The target is the Syntaxin 6/10/61 N-terminal domain-containing protein of Ciona intestinalis.

Target sequence: MSVEDPFFVVKSEVEKSINNCRELHSRWRDMLNETKSMKRGDYDKVSNDLRNGLRSIEWDLEDLDETIGIVECNPAKFRIDGSELSARRDFISATRNRIVEMKNELNDPQAKAKADKLLRNNLLQNGLNHKKDKDRYSRLHIANENENNAFIDDH

Starting nanobody, numbered sequentially: QVQLVESGGGSVQAGGSLRLSCAASGNTSSLGIMGWFRQAPGKEREGVAALRTGNGRTYYADSVKGRFTVSLDNAKNTVYLQMNSLKPEDTALYYCAAQYWSFRLLWKNKDYYNYWGQGTQVTVSA

Predicted structure:
């Protein structure tokens, strides 16, 4: 045959994409767990690259899944036995599960809250030179507030 | 069993626009991706843009993103390539092509394309 079986070529590329997403996911976790502040540009790049990578793999899995039906309808033409077909289904399923796990972590409200806090910490550091005035408020004050009420009474 | 006929090529100055058409006939319902390749003199044929027929997803080479748009008119079985902001580097023989497979990762791999048109020349002068 002059053209390679497309499943294995696509599977190989999906495996590379998964490994890249694992690296981005690890970096994303490190930013949330091992830093006291972070720049929005750095965080947005890692999280967006990870989200985009996961979406691309989802599309590739849809493409792979469509080939399962084609092969089942024409087994003699493609010369794929039941053992190989089962292995293809297993790869698709396992890869979907790995993607879902990473997506769930990215979408976790506690992870979002932690990211927001770290981004706020970076903004506060950038604003330190505006605090020369000894403001007697100390650590409780919120810009202009607000949006909302400051919690003045808690201390 | 599928025939592809391109039209719309021609000469234009840099910055101009052209729209290529590719009329498909025959057993077109089996096609998973339809797209465009180009070949400049002395270079290999390269993927430009493609469309996944089942859901309308589009793919573009980095060199043409934002300038070229691929689309499909199902009623006419015709795929189009709208080329805006043309550059002299876009000068090439443009081929319509189609394949049975629907893989995003194979959209620019010419070896998986089953059907090819004869090409239409696009010339962009400085």
């Amino acid at each position: 045959m002059s053209v390679e079986d497309p499943f294995f070529v696509v599977k190989s590329e999906v495996e590379k994409s998964i490994n890249n997403c694992r690296e981005l996911h690890s970096r994303w976790r490190d930013m949330l767990n091992e830093t006291k502040s972070m720049k929005r540009g750095d965080y947005d790049k890692v999280s967006n690259d990870l989200r985009n990578g996961l979406r691309s793999i989802e599309w590739d899995l849809e493409d792979l899944d469509e080939t399962i039906g084609i092969v089942e309808c024409n087994p003699a033409k493609f010369r794929i036995d039941g053992s190989e077909l089962s292995a293809r289904r297993d790869f698709i399923s396992a890869t979907r599960n790995r993607i879902v796990e990473m997506k769930n972590e990215l979408n976790d409200p506690q992870a979002k809250a932690k990211a927001d806090k770290l981004l706020r910490n970076n903004l506060l550091q950038n604003g330190l030179n505006h605090k020369k005035d000894k403001d007697r408020y100390s650590r409780l004050h919120i810009a202009n507030e607000n949006e909302n009420n400051a919690f003045i009474d808690d201390h | 069993q599928v025939q592809l006929v391109e039209s719309g090529g021609g000469s234009v100055q840099a910055g101009g626009s052209l729209r290529l058409s590719c009329a498909a006939s025959g057993n077109t319902s089996s096609l998973g991706i339809m797209g465009w390749f180009r070949q400049a003199p002395g270079k290999e044929r390269e993927g430009v843009a493609a469309l996944r027929t089942g859901n309308g997803r589009t793919y573009y080479a980095d060199s043409v993103k934002g300038r070229f748009t691929v689309s499909l008119d199902n009623a006419k079985n015709t795929v189009y390539l709208q080329m805006n902001s043309l550059k002299p580097e876009d000068t090439a023989l443009y081929y319509c092509a189609a394949q049975y497979w629907s893989f995003r990762l194979l959209w620019k791999n010419k070896d998986y394309y089953n059907y090819w048109g004869q090409g239409t020349q696009v010339t962009v002068s400085a």

All structures and binding changes here are computed predictions, unconfirmed by measurement.

## Variant 1: L105M

The binder's L105, in CDR3, rests against target E13 and D60. Carrying L105M, the binder is predicted to bind about as well as the starting design, which remains the current lead. Methionine keeps both contacts and reaches target V10, but binder L106 loses V10, so the changes may cancel.

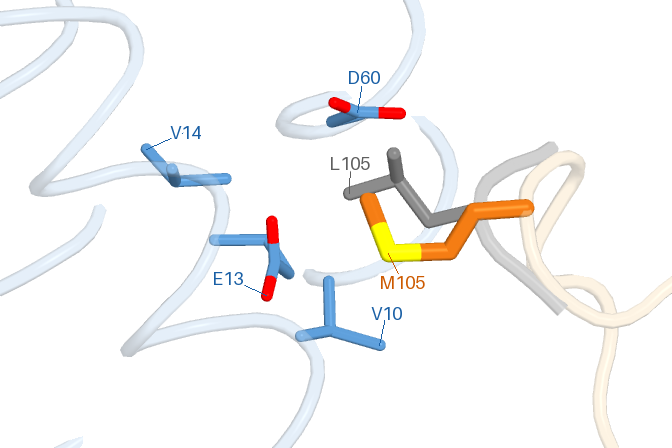
L105M beside target V10, E13 and D60, with the old side chain gray, the new one orange and target residues blue. The close-ups each come from a single predicted structure, whose polar contacts are dashed; the text counts only contacts that most of the models share.

## Variant 2: R104E

In CDR3, R104 forms a salt bridge with target D60 and a backbone hydrogen bond to target D63. Given R104E, the binder is predicted to bind worse. The complex cannot be modelled reliably, though repulsion between glutamate and these aspartates is a plausible cause.

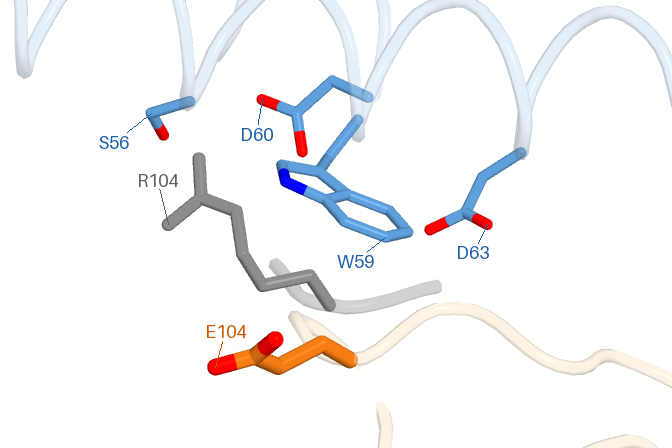
R104E with target S56, W59, D60 and D63.

## Variant 3: F103T and R104P

The binder's F103 lies among target P6, V10, D63, L64 and T67, while R104 pairs with target D60. Think of F103T with R104P as a large predicted downgrade to binding. No dependable placement emerges. Hydrophobic bulk and a positive charge vanish together, so neither mutation can be singled out.

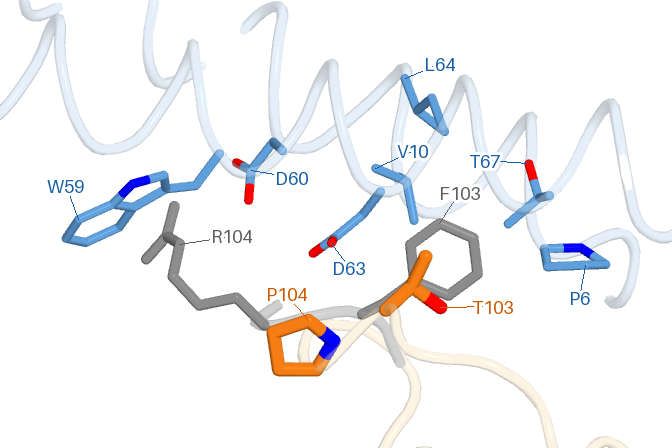
F103T and R104P with target P6, V10, D60, D63, L64 and T67.

## Variant 4: R104Y

Tyrosine replaces the arginine that bridges to target D60. The predicted binding outlook for R104Y is negative. The ring leans on D60 and the backbone bond to target D63 survives, but the salt bridge goes, as does another between binder R57 and target E62. Contact alone seems a poor substitute for charge.

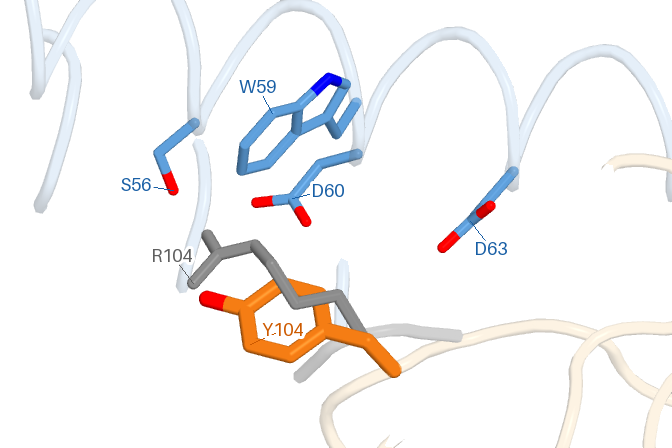
R104Y with target S56, W59, D60 and D63.

## Variant 5: F103H

F103H changes the ring that sits against target P6, V10, D63, L64 and T67. Carrying it, the binder is predicted to be weaker than the current lead. Histidine touches V10, D63 and target D60 but leaves P6, L64 and T67, and binder L105, L106 and Y112 also shed contacts. A polar ring apparently suits this largely hydrophobic patch poorly.

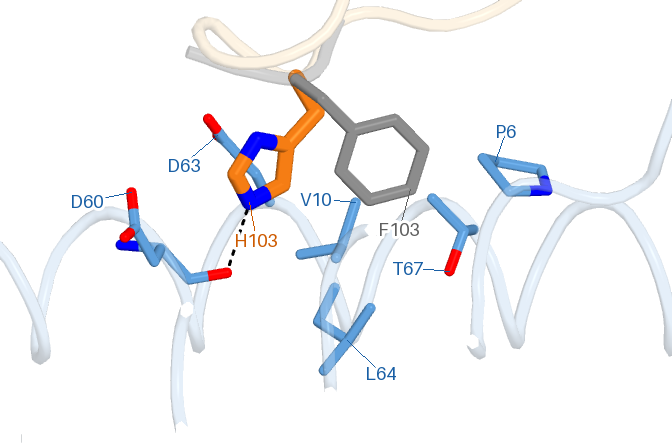
F103H with target P6, V10, D60, D63, L64 and T67.

## Variant 6: R57G

In CDR2, R57 lies against target W59 and forms a salt bridge with target E62. Given R57G, the binder is expected to bind worse. Glycine makes no lasting contact, suggesting that arginine's reach, its charge or both are useful.

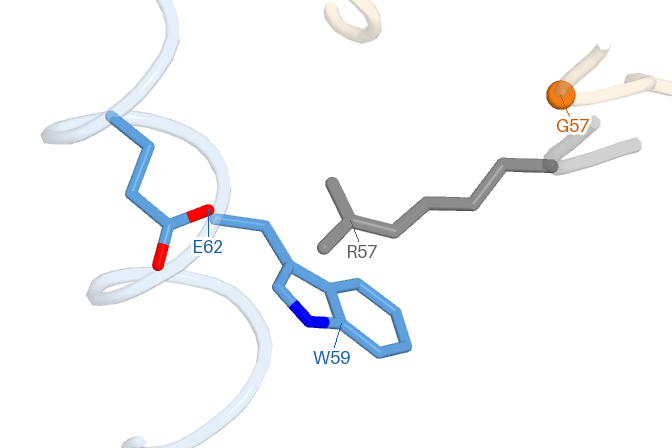
R57G with target W59 and E62.

## Variant 7: R52Y

Also in CDR2, R52 forms salt bridges with target D63 and E66. Think of R52Y as a predicted downgrade. Tyrosine offers only a hydrogen bond to D63, and this acidic pair probably prefers a cation.

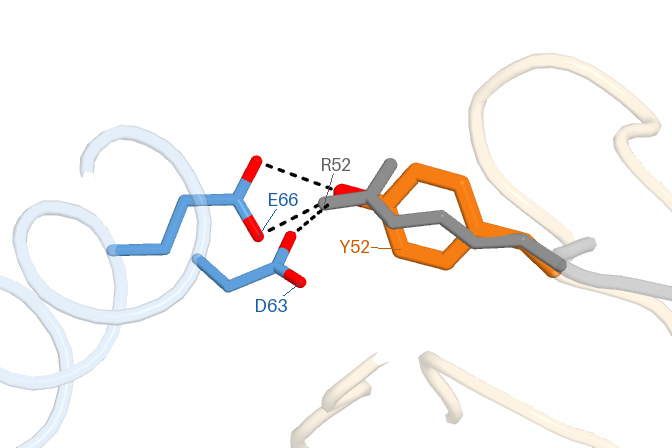
R52Y with target D63 and E66.

## Variant 8: S102P

In CDR3, S102 only grazes target D63 and E66. The computed binding outlook for S102P is positive, and this variant becomes the current lead. Proline settles against target E66 and T67. Its ring adds nonpolar surface and restricts the backbone, which may hold the loop in a shape suited to binding.

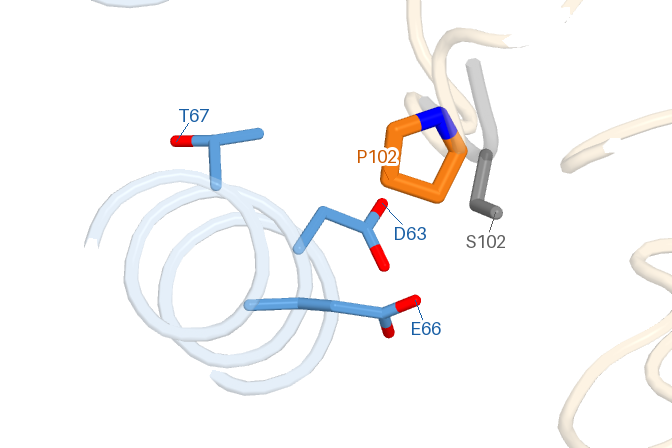
S102P with target D63, E66 and T67.

## Variant 9: F103L

Leucine replaces the phenylalanine lying among target P6, V10, D63, L64 and T67. Carrying F103L, the binder is predicted to be stronger than the current lead, so the mutation is kept.

Leucine retains all these contacts while its neighbours adjust. Binder W101 gains a hydrogen bond to the backbone of target E4, binder R104 gains one to target S56, and binder P102 trades target T67 for I70. A smaller side chain that remains hydrophobic may let the loop seat better.

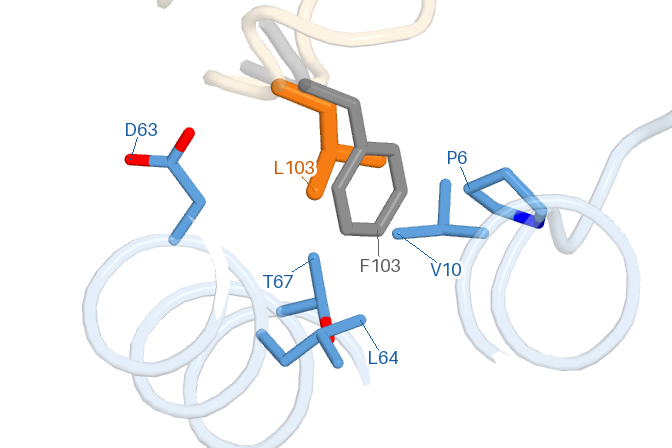
F103L with target P6, V10, D63, L64 and T67.

## Variant 10: L103N

The binder's L103 now occupies that same patch. Given L103N, the binder is predicted to bind worse. Asparagine keeps target V10 and hydrogen-bonds to target D63, but gives up P6, L64 and T67, and binder L105 and L106 lose contacts too. Since asparagine and leucine are similar in size, polarity is the likely problem.

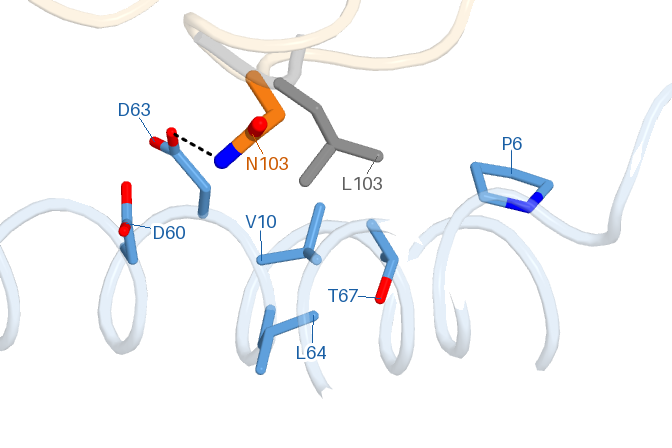
L103N with target P6, V10, D60, D63, L64 and T67.

## Variant 11: R52K and D111N

The binder's R52 bridges to target D63 and E66, while its D111, in CDR3, only brushes target V3. Think of R52K with D111N as a predicted upgrade, and both pass into the current lead.

Lysine keeps both salt bridges, and N111 remains peripheral. Binder Y112 replaces W101 in bonding to the backbone of target E4, and binder R104 loses target S56. These contacts do not explain the gain. Removing a negative charge near an acidic surface may help, but neither mutation is tested alone.

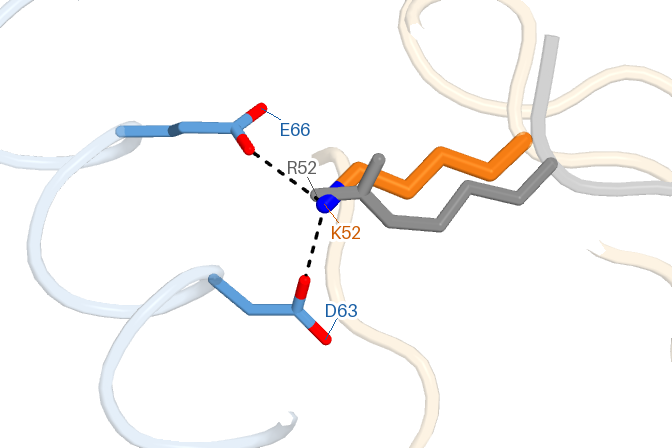
R52K with target D63 and E66.

## Variant 12: P102N

The binder's P102 sits against target E66 and I70. The predicted binding outlook for P102N is strongly negative. Asparagine hydrogen-bonds to E66 but leaves I70. Binder K52 loses its bridge to E66, while binder L105 and Y112 lose links to target E13 and E4, respectively. Such scattered losses fit the idea that proline organizes the loop.

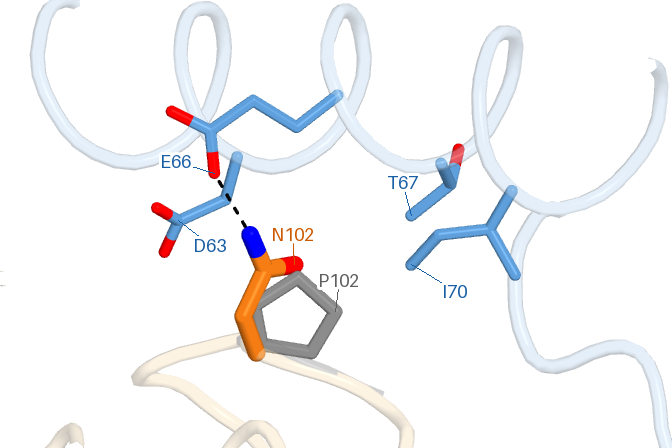
P102N with target D63, E66, T67 and I70.

## Variant 13: P102R and L103H

The binder's P102 meets target E66 and I70, and its L103 covers the patch around target V10 and L64. Carrying P102R and L103H, the binder is predicted to be far weaker than the current lead. Arginine touches E66 without a salt bridge, and histidine again misses target P6, L64 and T67. New contacts from binder W101 and R104 evidently fail to compensate, though the loss cannot be apportioned between the mutations.

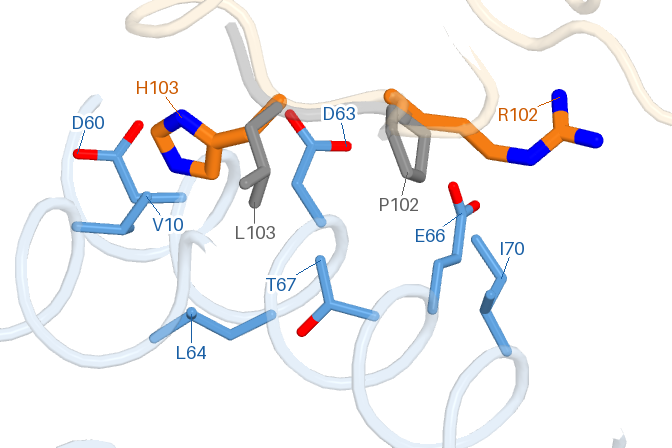
P102R and L103H with target V10, D60, D63, L64, E66, T67 and I70.

## Variant 14: Y100S and Y112R

In CDR3, Y100 skims target I70 and K77, while Y112 lies over target V3, E4 and P6 and hydrogen-bonds to the E4 backbone. Given Y100S and Y112R, the binder is expected to bind about the same, and the current lead stands.

Serine still skims I70, and arginine keeps V3 and the backbone bond. The binder shifts: its W101 gains target D5, while its L103 and L105 lose contacts. These positions may be tolerant, or the mutations may offset each other.

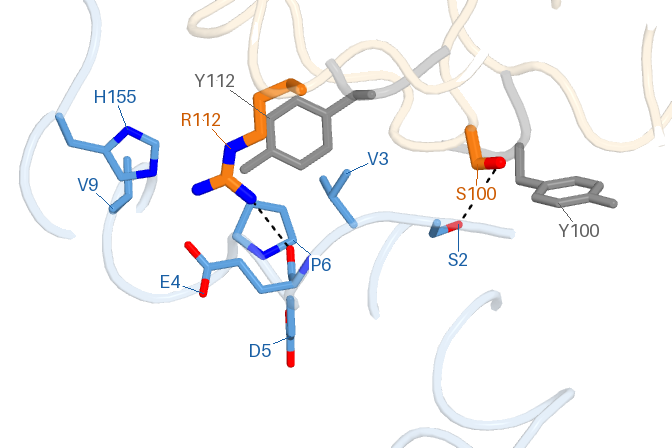
Y100S and Y112R with target V3, E4, D5, P6 and V9.

## Variant 15: L106K

In CDR3, L106 covers target P6 and V10. Think of L106K as a predicted downgrade. Lysine merely brushes target V9 and E13, forming no salt bridge, and binder L103, L105 and Y112 lose contacts. This spot seems to need hydrophobic cover more than charge.

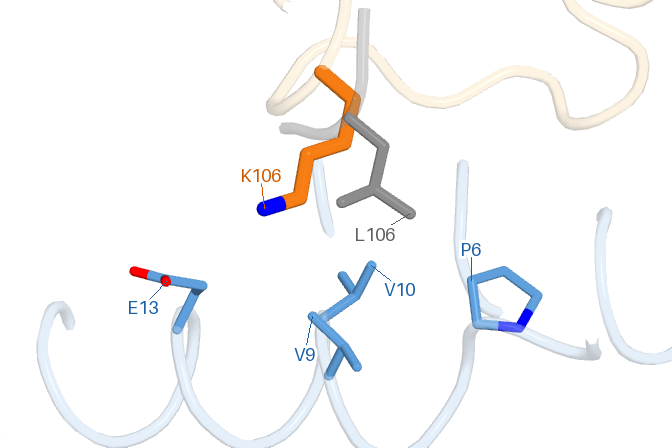
L106K with target P6, V9, V10 and E13.

## Variant 16: R104Q

The binder's R104 still pairs with target D60 and bonds through its backbone to target D63. The computed binding outlook for R104Q is negative. Glutamine hydrogen-bonds to D60 and keeps the backbone bond, while binder W101 gains target V71 and binder Y112 loses its bond to target E4. As with tyrosine, a neutral side chain appears unable to replace the salt bridge.

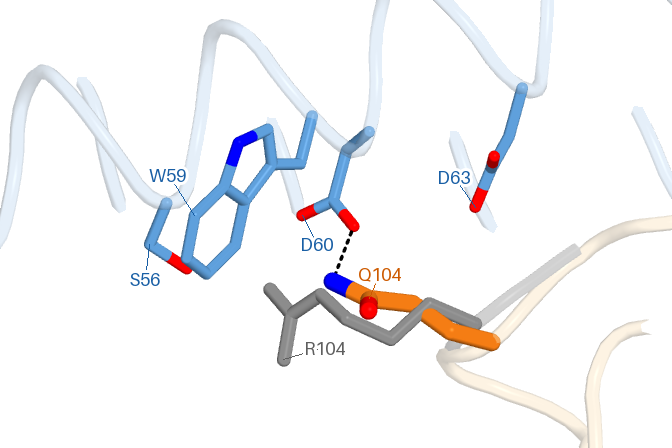
R104Q with target S56, W59, D60 and D63.

## What the target favors

The best design is variant 11, which carries R52K, S102P, F103L and D111N. Its interface is modelled with confidence, and it is predicted to bind far better than the starting nanobody.

Final sequence: QVQLVESGGGSVQAGGSLRLSCAASGNTSSLGIMGWFRQAPGKEREGVAALKTGNGRTYYADSVKGRFTVSLDNAKNTVYLQMNSLKPEDTALYYCAAQYWPLRLLWKNKNYYNYWGQGTQVTVSA

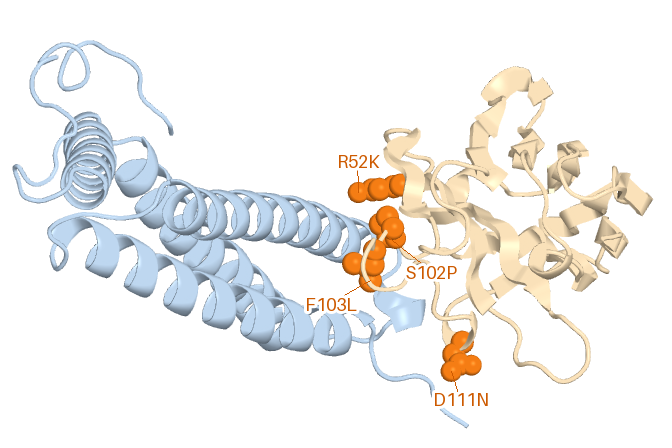
The final complex, with the target pale blue, the binder pale orange and the side chains that differ from the start as orange spheres.

The predictions favor positive binder residues along the target's acidic helix: K52 against D63 and E66, R57 against E62 and W59, and R104 against D60.

Beside these, they favor nonpolar CDR3 side chains. Proline at binder position 102 meets target E66 and I70, leucine outperforms phenylalanine at 103 against target P6, V10, L64 and T67, and leucine at 106 covers P6 and V10. Binder W101, never varied, contacts target P6, T67, I70 and F78. Position 105 accepts leucine or methionine, and the tyrosines at 100 and 112 can be replaced together with little predicted change.

The predictions argue against removing the positive charges, giving up P102, or placing polar side chains at 103 or 106, even when the replacement offers a new hydrogen bond.